Working through edits to a nanobody against an ABM domain-containing protein

The target is an ABM domain-containing protein from Pseudonocardia, and the sequence shown may be one domain of it.

Target sequence: MTTARKPDHSGKLVIAGPVHIDPRQRRAFVDAHKDLITAARAFRGCLDIAVTPDLVDPARVYLFELWESDERLQAWRAMAPVPVDVPPVVRDEVQLHRISASGSPF

Starting nanobody, the first reference: QVQLQESGGGLVQAGGSLRLSCTVSGRTFDDDTGGWFRQAAGKGREFVAAMRVSRDKTYHTDSVKGRFTISKDSAKNTMYLQMNSLKPEDTAVYYCAHAEYGYRVYLYSSYDNWGQGTQVTVSS

Every structure and every outcome here is computed, not measured, so all that follows about binding is prediction. Residues are numbered sequentially along each chain.

Problem: Y101 sits in the binder's CDR3. What happens with Y101N, which swaps a large aromatic side chain for a small polar one?

Solution: The variant is a better predicted binder and becomes the reference. Y101 lies against the target's R77 and A78; N101 keeps only R77. Fewer contacts don't explain a gain, though a small polar side chain may simply suit the spot beside charged R77.

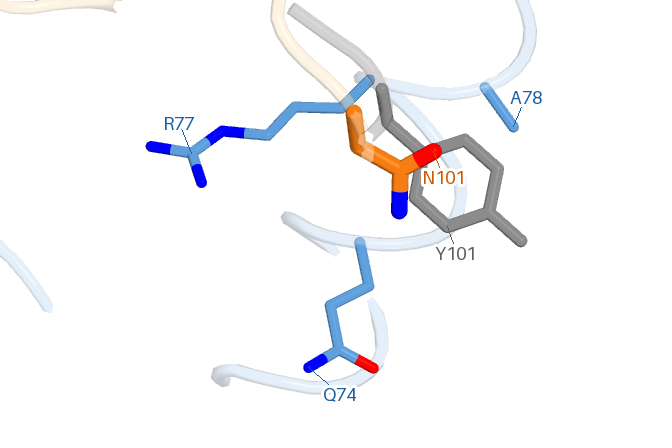
Close-up of Y101N, with the old side chain in gray, the new one in orange and target residues Q74, R77 and A78 in blue. These views use one predicted model apiece and draw its polar contacts as dashes; the text goes by what most predictions agree on, which may be fewer bonds.

Problem: Two CDR3 positions change together in Y103M+S109N. Can a flexible, nonpolar side chain replace the tyrosine while asparagine replaces the smaller serine?

Solution: The variant ranks far worse, and the reference stays. Y103 packs against the target's L36, W76, R77 and A80 and hydrogen-bonds to E65 and W76. M103 reaches only L73 and R77, and the whole pose shifts. N109 keeps its backbone hydrogen bond to D92. Methionine can't replace tyrosine's polar contacts, a likely part of the loss, but the two edits aren't separated.

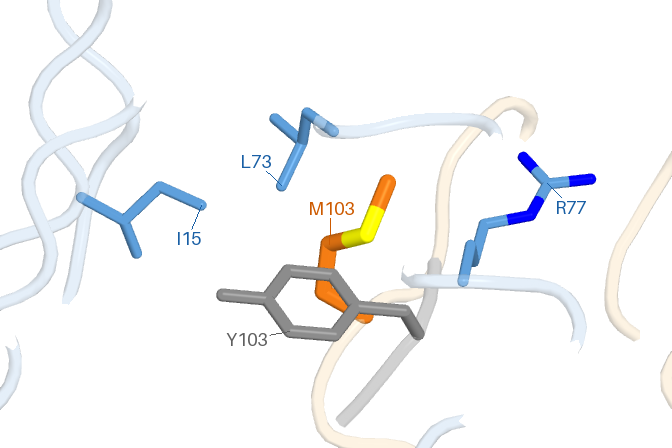
Close-up of Y103M, the old binder laid onto the new pose, with target residues I15, L73 and R77.

Problem: V105, also in CDR3, is a small nonpolar residue. Does V105Y, which adds an aromatic ring and a hydroxyl, change the ranking?

Solution: Hardly: predicted affinity is about level, and the edit isn't carried forward. V105 only grazes the target's V82, whereas Y105 packs against it and its side chain hydrogen-bonds to the backbone of P83. The added contacts look favorable, yet the prediction gives them little weight on their own.

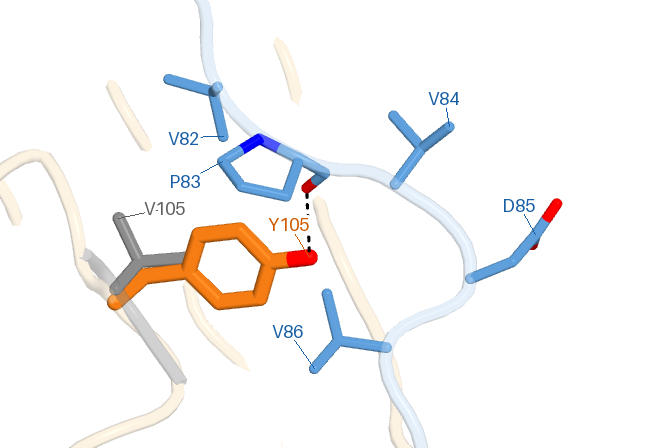
Close-up of V105Y, with target residues V82, P83, V84, D85 and V86.

Problem: In N101W+R104N, one CDR3 position gains a large aromatic ring and another trades a positive charge for a neutral polar group. Is the pair an improvement?

Solution: By the model, this variant is far less likely to bind, so the reference stands. W101 touches the target's R77 and A78, where N101 touches R77 alone. R104 forms a salt bridge with E65; uncharged N104 can't, and merely nears H33. The binder's K65 also loses its salt bridge with D85. Which edit does the damage isn't isolated.

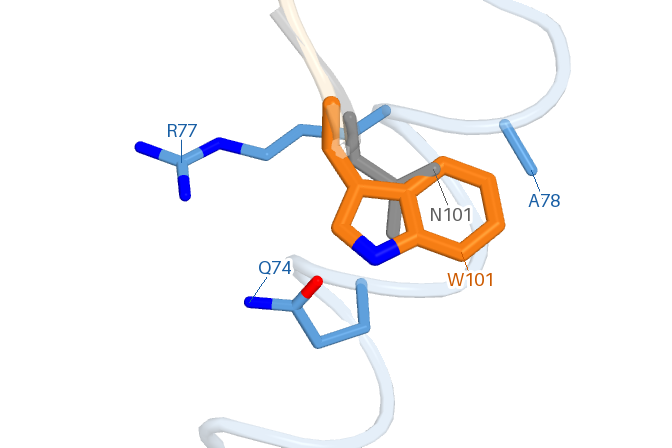
Close-up of N101W, with target residues Q74, R77 and A78.

Problem: R55F+R104P removes two positive charges, one in CDR2 and one in CDR3. How does the binder fare with phenylalanine and proline there?

Solution: It is a much poorer predicted binder, and neither edit is kept. In the reference, R55's side chain hydrogen-bonds to the backbone of the target's A78 and A80 and packs against M79, while R104 pairs with E65. The model finds no trustworthy arrangement for the variant, so its new contacts can't be read or the edits told apart.

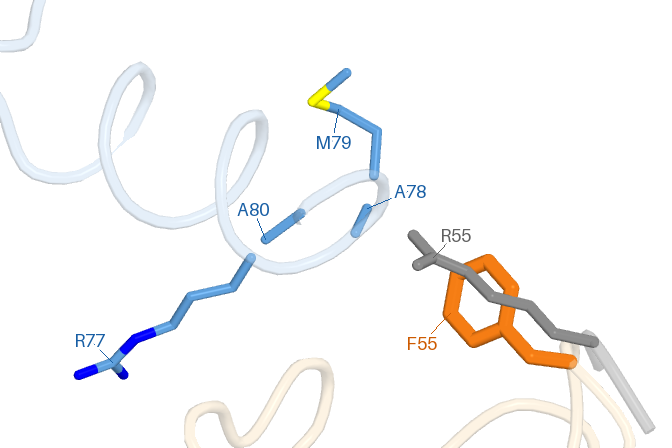
Close-up of R55F, with target residues R77, A78, M79 and A80.

Problem: R104G+Y106F strips one CDR3 side chain away entirely and removes only a hydroxyl from another. Is that tolerated?

Solution: No, the variant ranks far worse and the reference is unchanged. Y106 packs against the target's F29, H33, P83 and V86 and hydrogen-bonds to H33; phenylalanine can't make that bond, a plausible contributor. R104's salt bridge with E65 goes too. The predicted pose is too uncertain to show what replaces them.

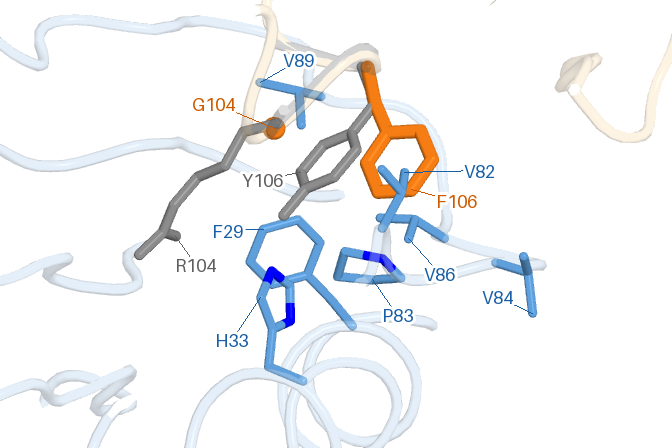
Close-up of Y106F and R104G, the variant laid onto the earlier design's pose, with target residues F29, H33, V82, P83, V84, V86 and V89.

Problem: L107 is a nonpolar CDR3 residue. Does L107F, nonpolar but bulkier and aromatic, do better?

Solution: Predicted affinity is much lower, and L107 remains. Leucine sits against the target's V89 and D92. F107 holds V89 and adds V19, F29 and L63, but loses D92, and the neighboring Y106 loses F29. The larger ring probably crowds its neighbor.

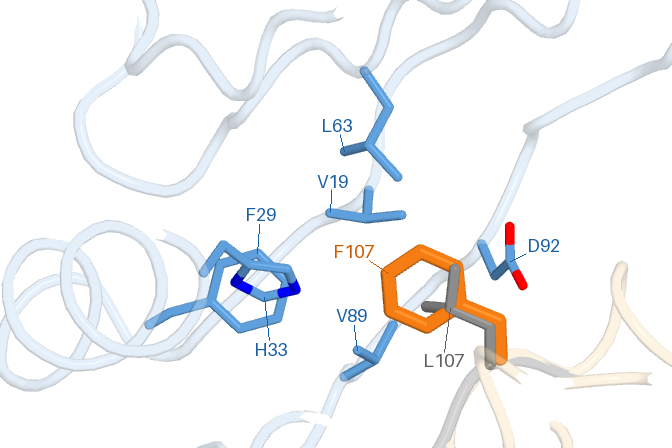
Close-up of L107F, with target residues V19, F29, H33, L63, V89 and D92.

Problem: R52Q+L107R takes a positive charge out of CDR2 and puts one into CDR3. Does the exchange pay, with the target's D92 nearby?

Solution: It is expected to hurt badly, and the reference holds. R52's side chain hydrogen-bonds to the backbone of the target's R77, and L107 packs on V89 and D92. No reliable pose emerges for the variant. A charged side chain is a poor substitute for leucine beside V89, which may matter, but R52Q could share the blame.

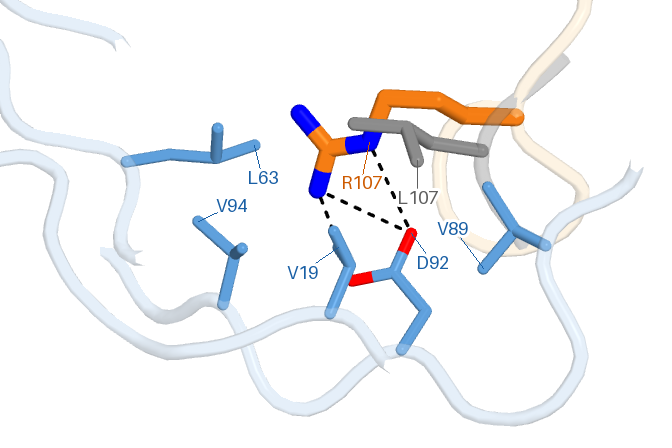
Close-up of L107R, with target residues V19, L63, V89, D92 and V94.

Problem: Y59R+R104G puts a positive charge in CDR2 and removes one from CDR3. Where does that leave the binder?

Solution: It ranks far worse, so both edits are dropped. Y59 packs on the target's V82, a nonpolar partner that suits an aromatic ring better than a charge, and R104 pairs with E65. The variant's predicted placement is unreliable, leaving the separate effects unknown.

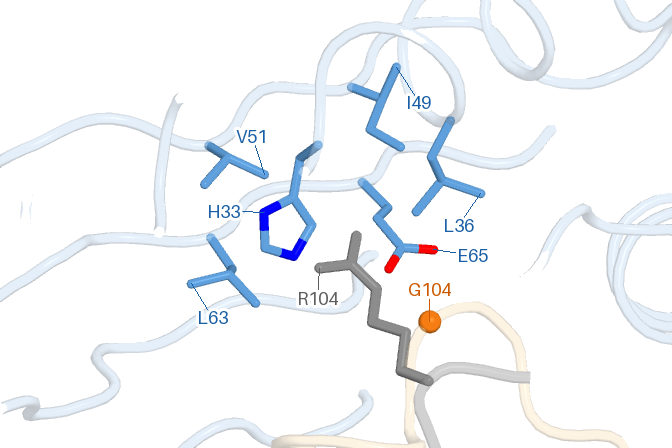
Close-up of R104G, with target residues H33, L36, I49, V51, L63 and E65.

Problem: V105Y returns, now joined by another CDR3 edit, Y108P. What does the combination V105Y+Y108P do?

Solution: This variant is more likely to bind, by the model, and becomes the reference with both edits. Y105 again packs on the target's V82 and hydrogen-bonds to P83's backbone. P108 stays against D92 but gives up the backbone hydrogen bond Y108 makes there, and R52 now packs on V82. As V105Y alone changes little, Y108P or the pairing is the likelier source of the gain, though the contacts don't show how.

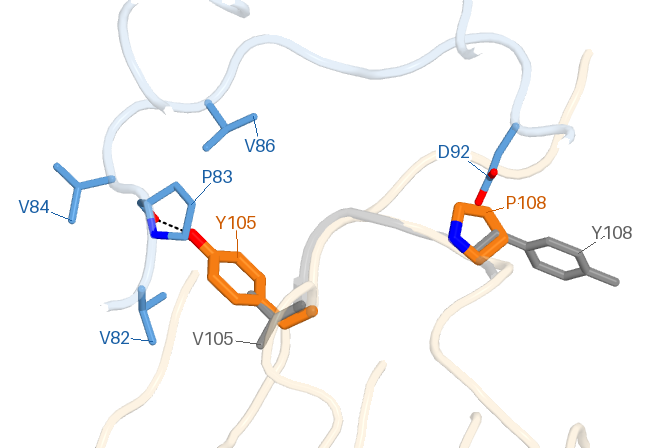
Close-up of V105Y and Y108P, with target residues V82, P83, V84, V86 and D92.

Problem: With Y105 and P108 now in CDR3, is L107F any more welcome?

Solution: It is still a far poorer predicted binder, and the reference keeps L107. F107 again trades D92 for the target's V19, F29 and L63 while holding V89. More nonpolar contact doesn't rescue it, which again points to excess size.

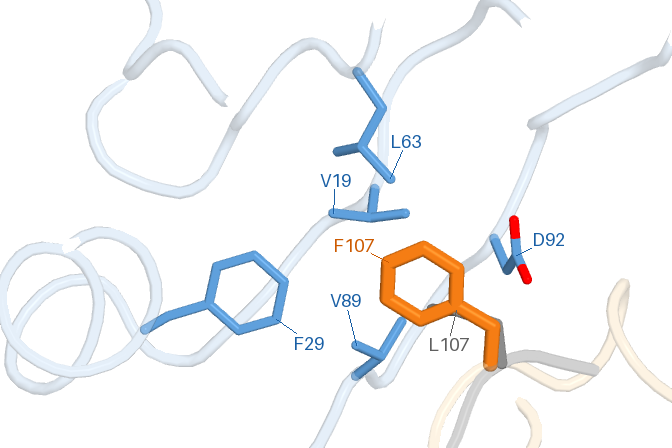
Close-up of L107F, with target residues V19, F29, L63, V89 and D92.

Problem: Might a second phenylalanine next door change matters? The variant is Y106F+L107F.

Solution: Its predicted affinity is much lower, and neither edit stays. F106 keeps the target's H33 and P83 but loses F29, V86 and the hydrogen bond to H33. F107 touches V19, F29 and L63, missing both V89 and D92. R55 also loses its contacts with M79. The bulk of F107 probably contributes, since that edit fails alone; the share due to Y106F is unclear.

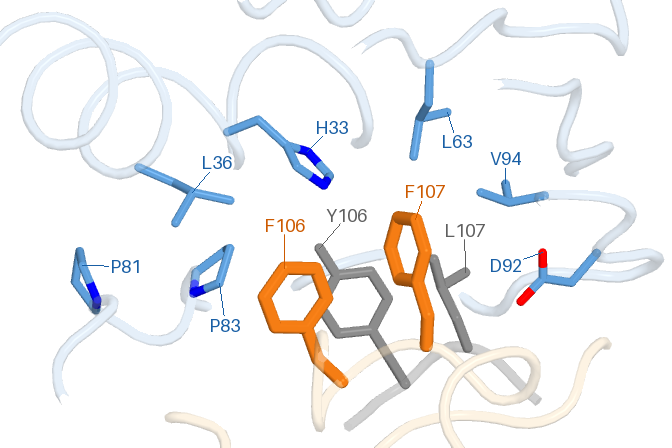
Close-up of Y106F and L107F, with target residues H33, L36, L63, P81, P83, D92 and V94.

Problem: If not larger, then smaller and polar? L107S tests this at the same CDR3 position.

Solution: The edit is expected to hurt, and by a wide margin; L107 stays. S107 gains a hydrogen bond to the target's D92 but loses the packing on V89, which Y106 takes up instead. The polar gain seemingly doesn't repay the lost nonpolar contact.

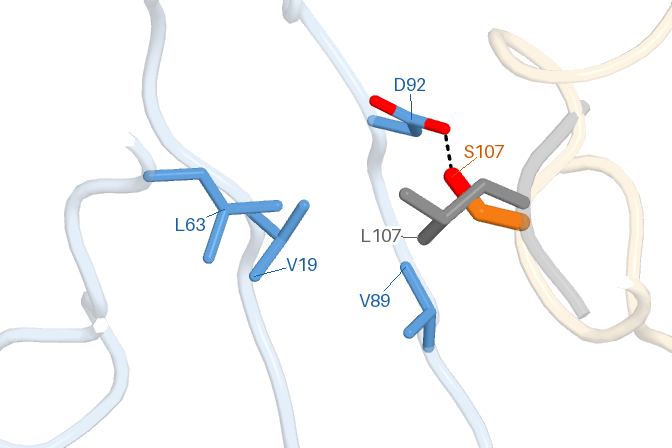
Close-up of L107S, with target residues V19, L63, V89 and D92.

Problem: S109, near the end of CDR3, lies close to the target's acidic D92. Does the long, positively charged side chain of S109R help?

Solution: The variant ranks far worse, leaving the reference as it was. R109 keeps the backbone hydrogen bond to D92, touches D92, E93 and V94, and its side chain bonds to V94's backbone. What goes is serine's side-chain hydrogen bond to D92. Despite the favorable charge, arginine may be too large here.

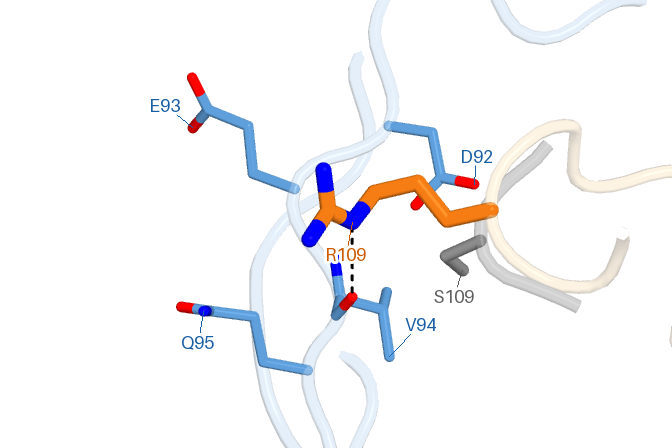
Close-up of S109R, with target residues D92, E93, V94 and Q95.

Problem: R55L+R104L replaces two arginines, in CDR2 and CDR3, with nonpolar leucines. How does the binder rank without those charges?

Solution: It ranks better, and both edits join the reference. This is surprising on contacts alone: R55's hydrogen bonds to the backbone of the target's A78, M79 and A80 vanish, as does R104's salt bridge with E65. L55 just grazes A78, and L104 lies lightly near L36, E65 and P83. Y59 gains V84 and Y103 gains V82. Leucine may suit the nonpolar neighbors better, but the edits aren't separated.

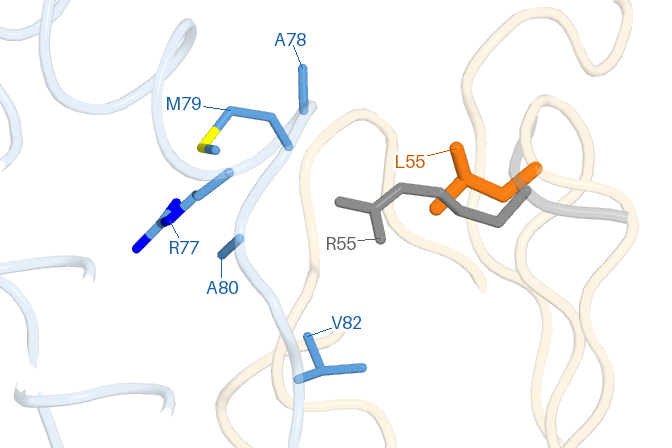
Close-up of R55L, with target residues R77, A78, M79, A80 and V82.

Problem: L107K+S109L places a positive charge at one CDR3 position and a nonpolar side chain at another. Does this rearrangement work?

Solution: The model rates it far less likely to bind, and the reference stays put. L107's packing on the target's V89 and D92 and S109's hydrogen bonds to D92 are both at stake. Leucine can't make serine's side-chain hydrogen bond, a possible factor, but no dependable pose is available to apportion the loss.

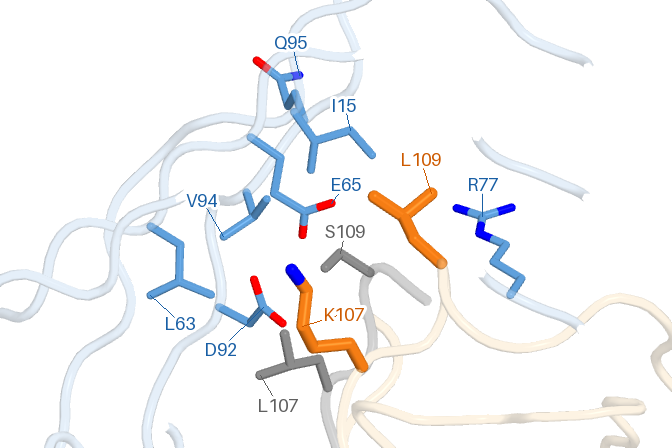
Close-up of L107K and S109L, with target residues I15, L63, E65, R77, D92, V94 and Q95.

Problem: L104 now touches the target only lightly. Does L104F, with a larger aromatic ring in CDR3, fill the space better?

Solution: It makes a much poorer predicted binder, so L104 remains. F104 does pack on the target's L36 and L63, but R52 loses its hydrogen bond to R77's backbone and Y103 loses V82. The bigger ring probably disturbs the surrounding contacts.

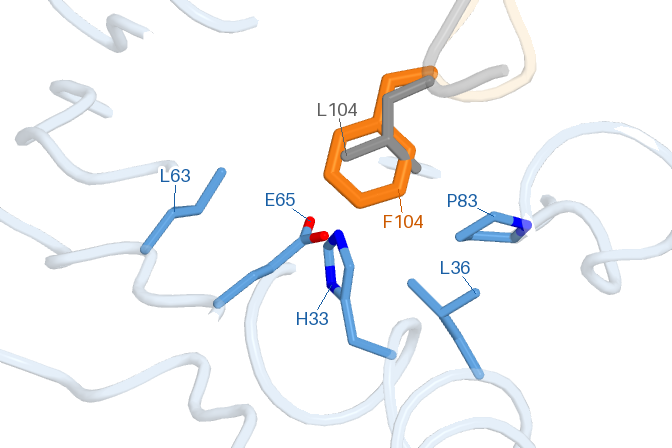
Close-up of L104F, with target residues H33, L36, L63, E65 and P83.

Problem: Y59M+Y105N removes two aromatic rings, one from CDR2 and one from CDR3. Are they needed?

Solution: At least one seems to be, as predicted affinity is far lower and the reference is retained. M59 still packs on the target's V82, exchanging V84 for V86. N105 only skims V82 and loses the hydrogen bond to P83's backbone. Asparagine is a weak nonpolar partner for V82, a likely contributor, but the edits come together.

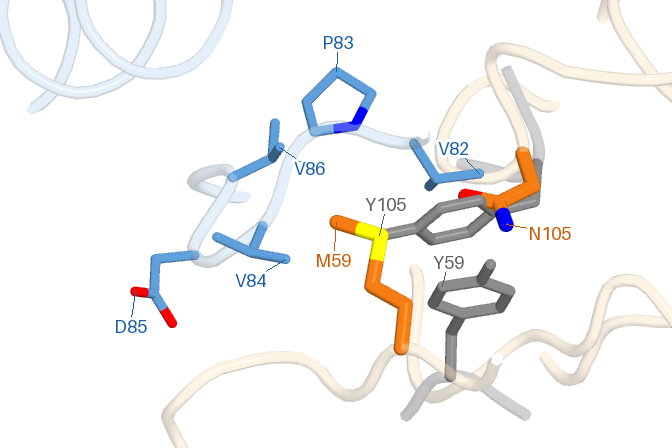
Close-up of Y59M and Y105N, with target residues V82, P83, V84, D85 and V86.

Problem: Y105V+Y106F restores the original valine at one CDR3 position and removes a hydroxyl at the next. What is the effect?

Solution: The variant ranks far worse and isn't adopted. V105 loses the hydrogen bond to P83's backbone and only skims the target's V82 and V84. F106 packs on F29, H33, V82, P83 and V86 but lacks the hydrogen bond to H33, whose loss may well matter. L107 also loses V89 and D92, and K65 its salt bridge with D85. The separate effects remain unresolved.

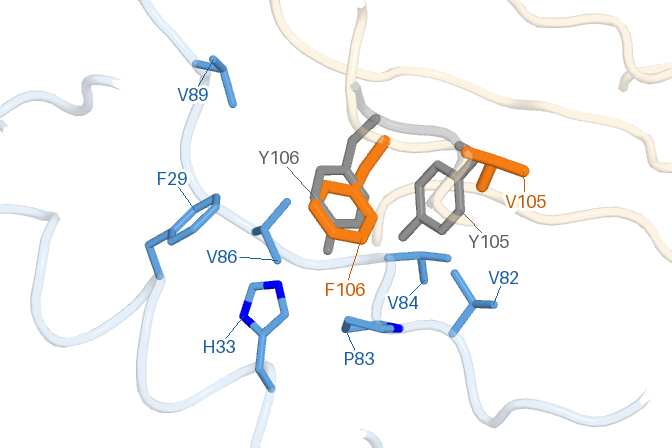
Close-up of Y106F and Y105V, with target residues F29, H33, V82, P83, V84, V86 and V89.

The last reference is therefore the overall best. It carries Y101N, V105Y, Y108P, R55L and R104L, and is a far better predicted binder than the starting nanobody.

Final sequence: QVQLQESGGGLVQAGGSLRLSCTVSGRTFDDDTGGWFRQAAGKGREFVAAMRVSLDKTYHTDSVKGRFTISKDSAKNTMYLQMNSLKPEDTAVYYCAHAENGYLYYLPSSYDNWGQGTQVTVSS

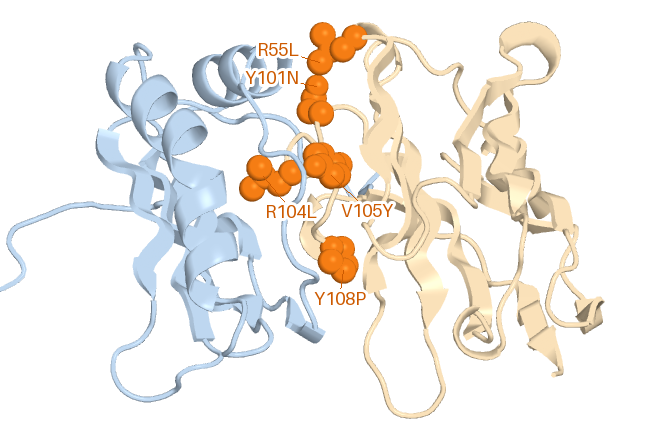
The whole final complex, with the target in pale blue, the binder in pale orange and the side chains that differ from the start as orange spheres.

What this target wants, as far as the predictions go, is a CDR3 that combines nonpolar packing with a few well-placed hydrogen bonds. The clearest position is 107, which favors leucine against V89 and D92: phenylalanine and serine each fail alone, and arginine and lysine fail in pairs. At 109 the predictions favor small serine, bonded to D92; arginine fails alone, asparagine and leucine only in company.

Tyrosine is favored at 103, facing E65, W76, R77, A80 and V82, and at 106, reaching F29, H33, P83 and V86. Their replacements were always paired with other edits, so the case is strong but not isolated. The same doubt covers Y59, against V82 and V84, and Y105, against V82 and P83; Y105 adds little alone. Proline at 108 is favored alongside Y105.

At 101, small polar asparagine outranks tyrosine beside R77. Leucines at 55 and 104 are favored as a pair, so a salt bridge to E65 isn't essential, but phenylalanine at 104 is too much. R52, bonded to R77's backbone, and K65, paired with D85, are sensible to keep, though neither is tested alone. Above all, avoid adding bulk or charge merely to gain contacts: several variants here touch more of the target and still rank far worse.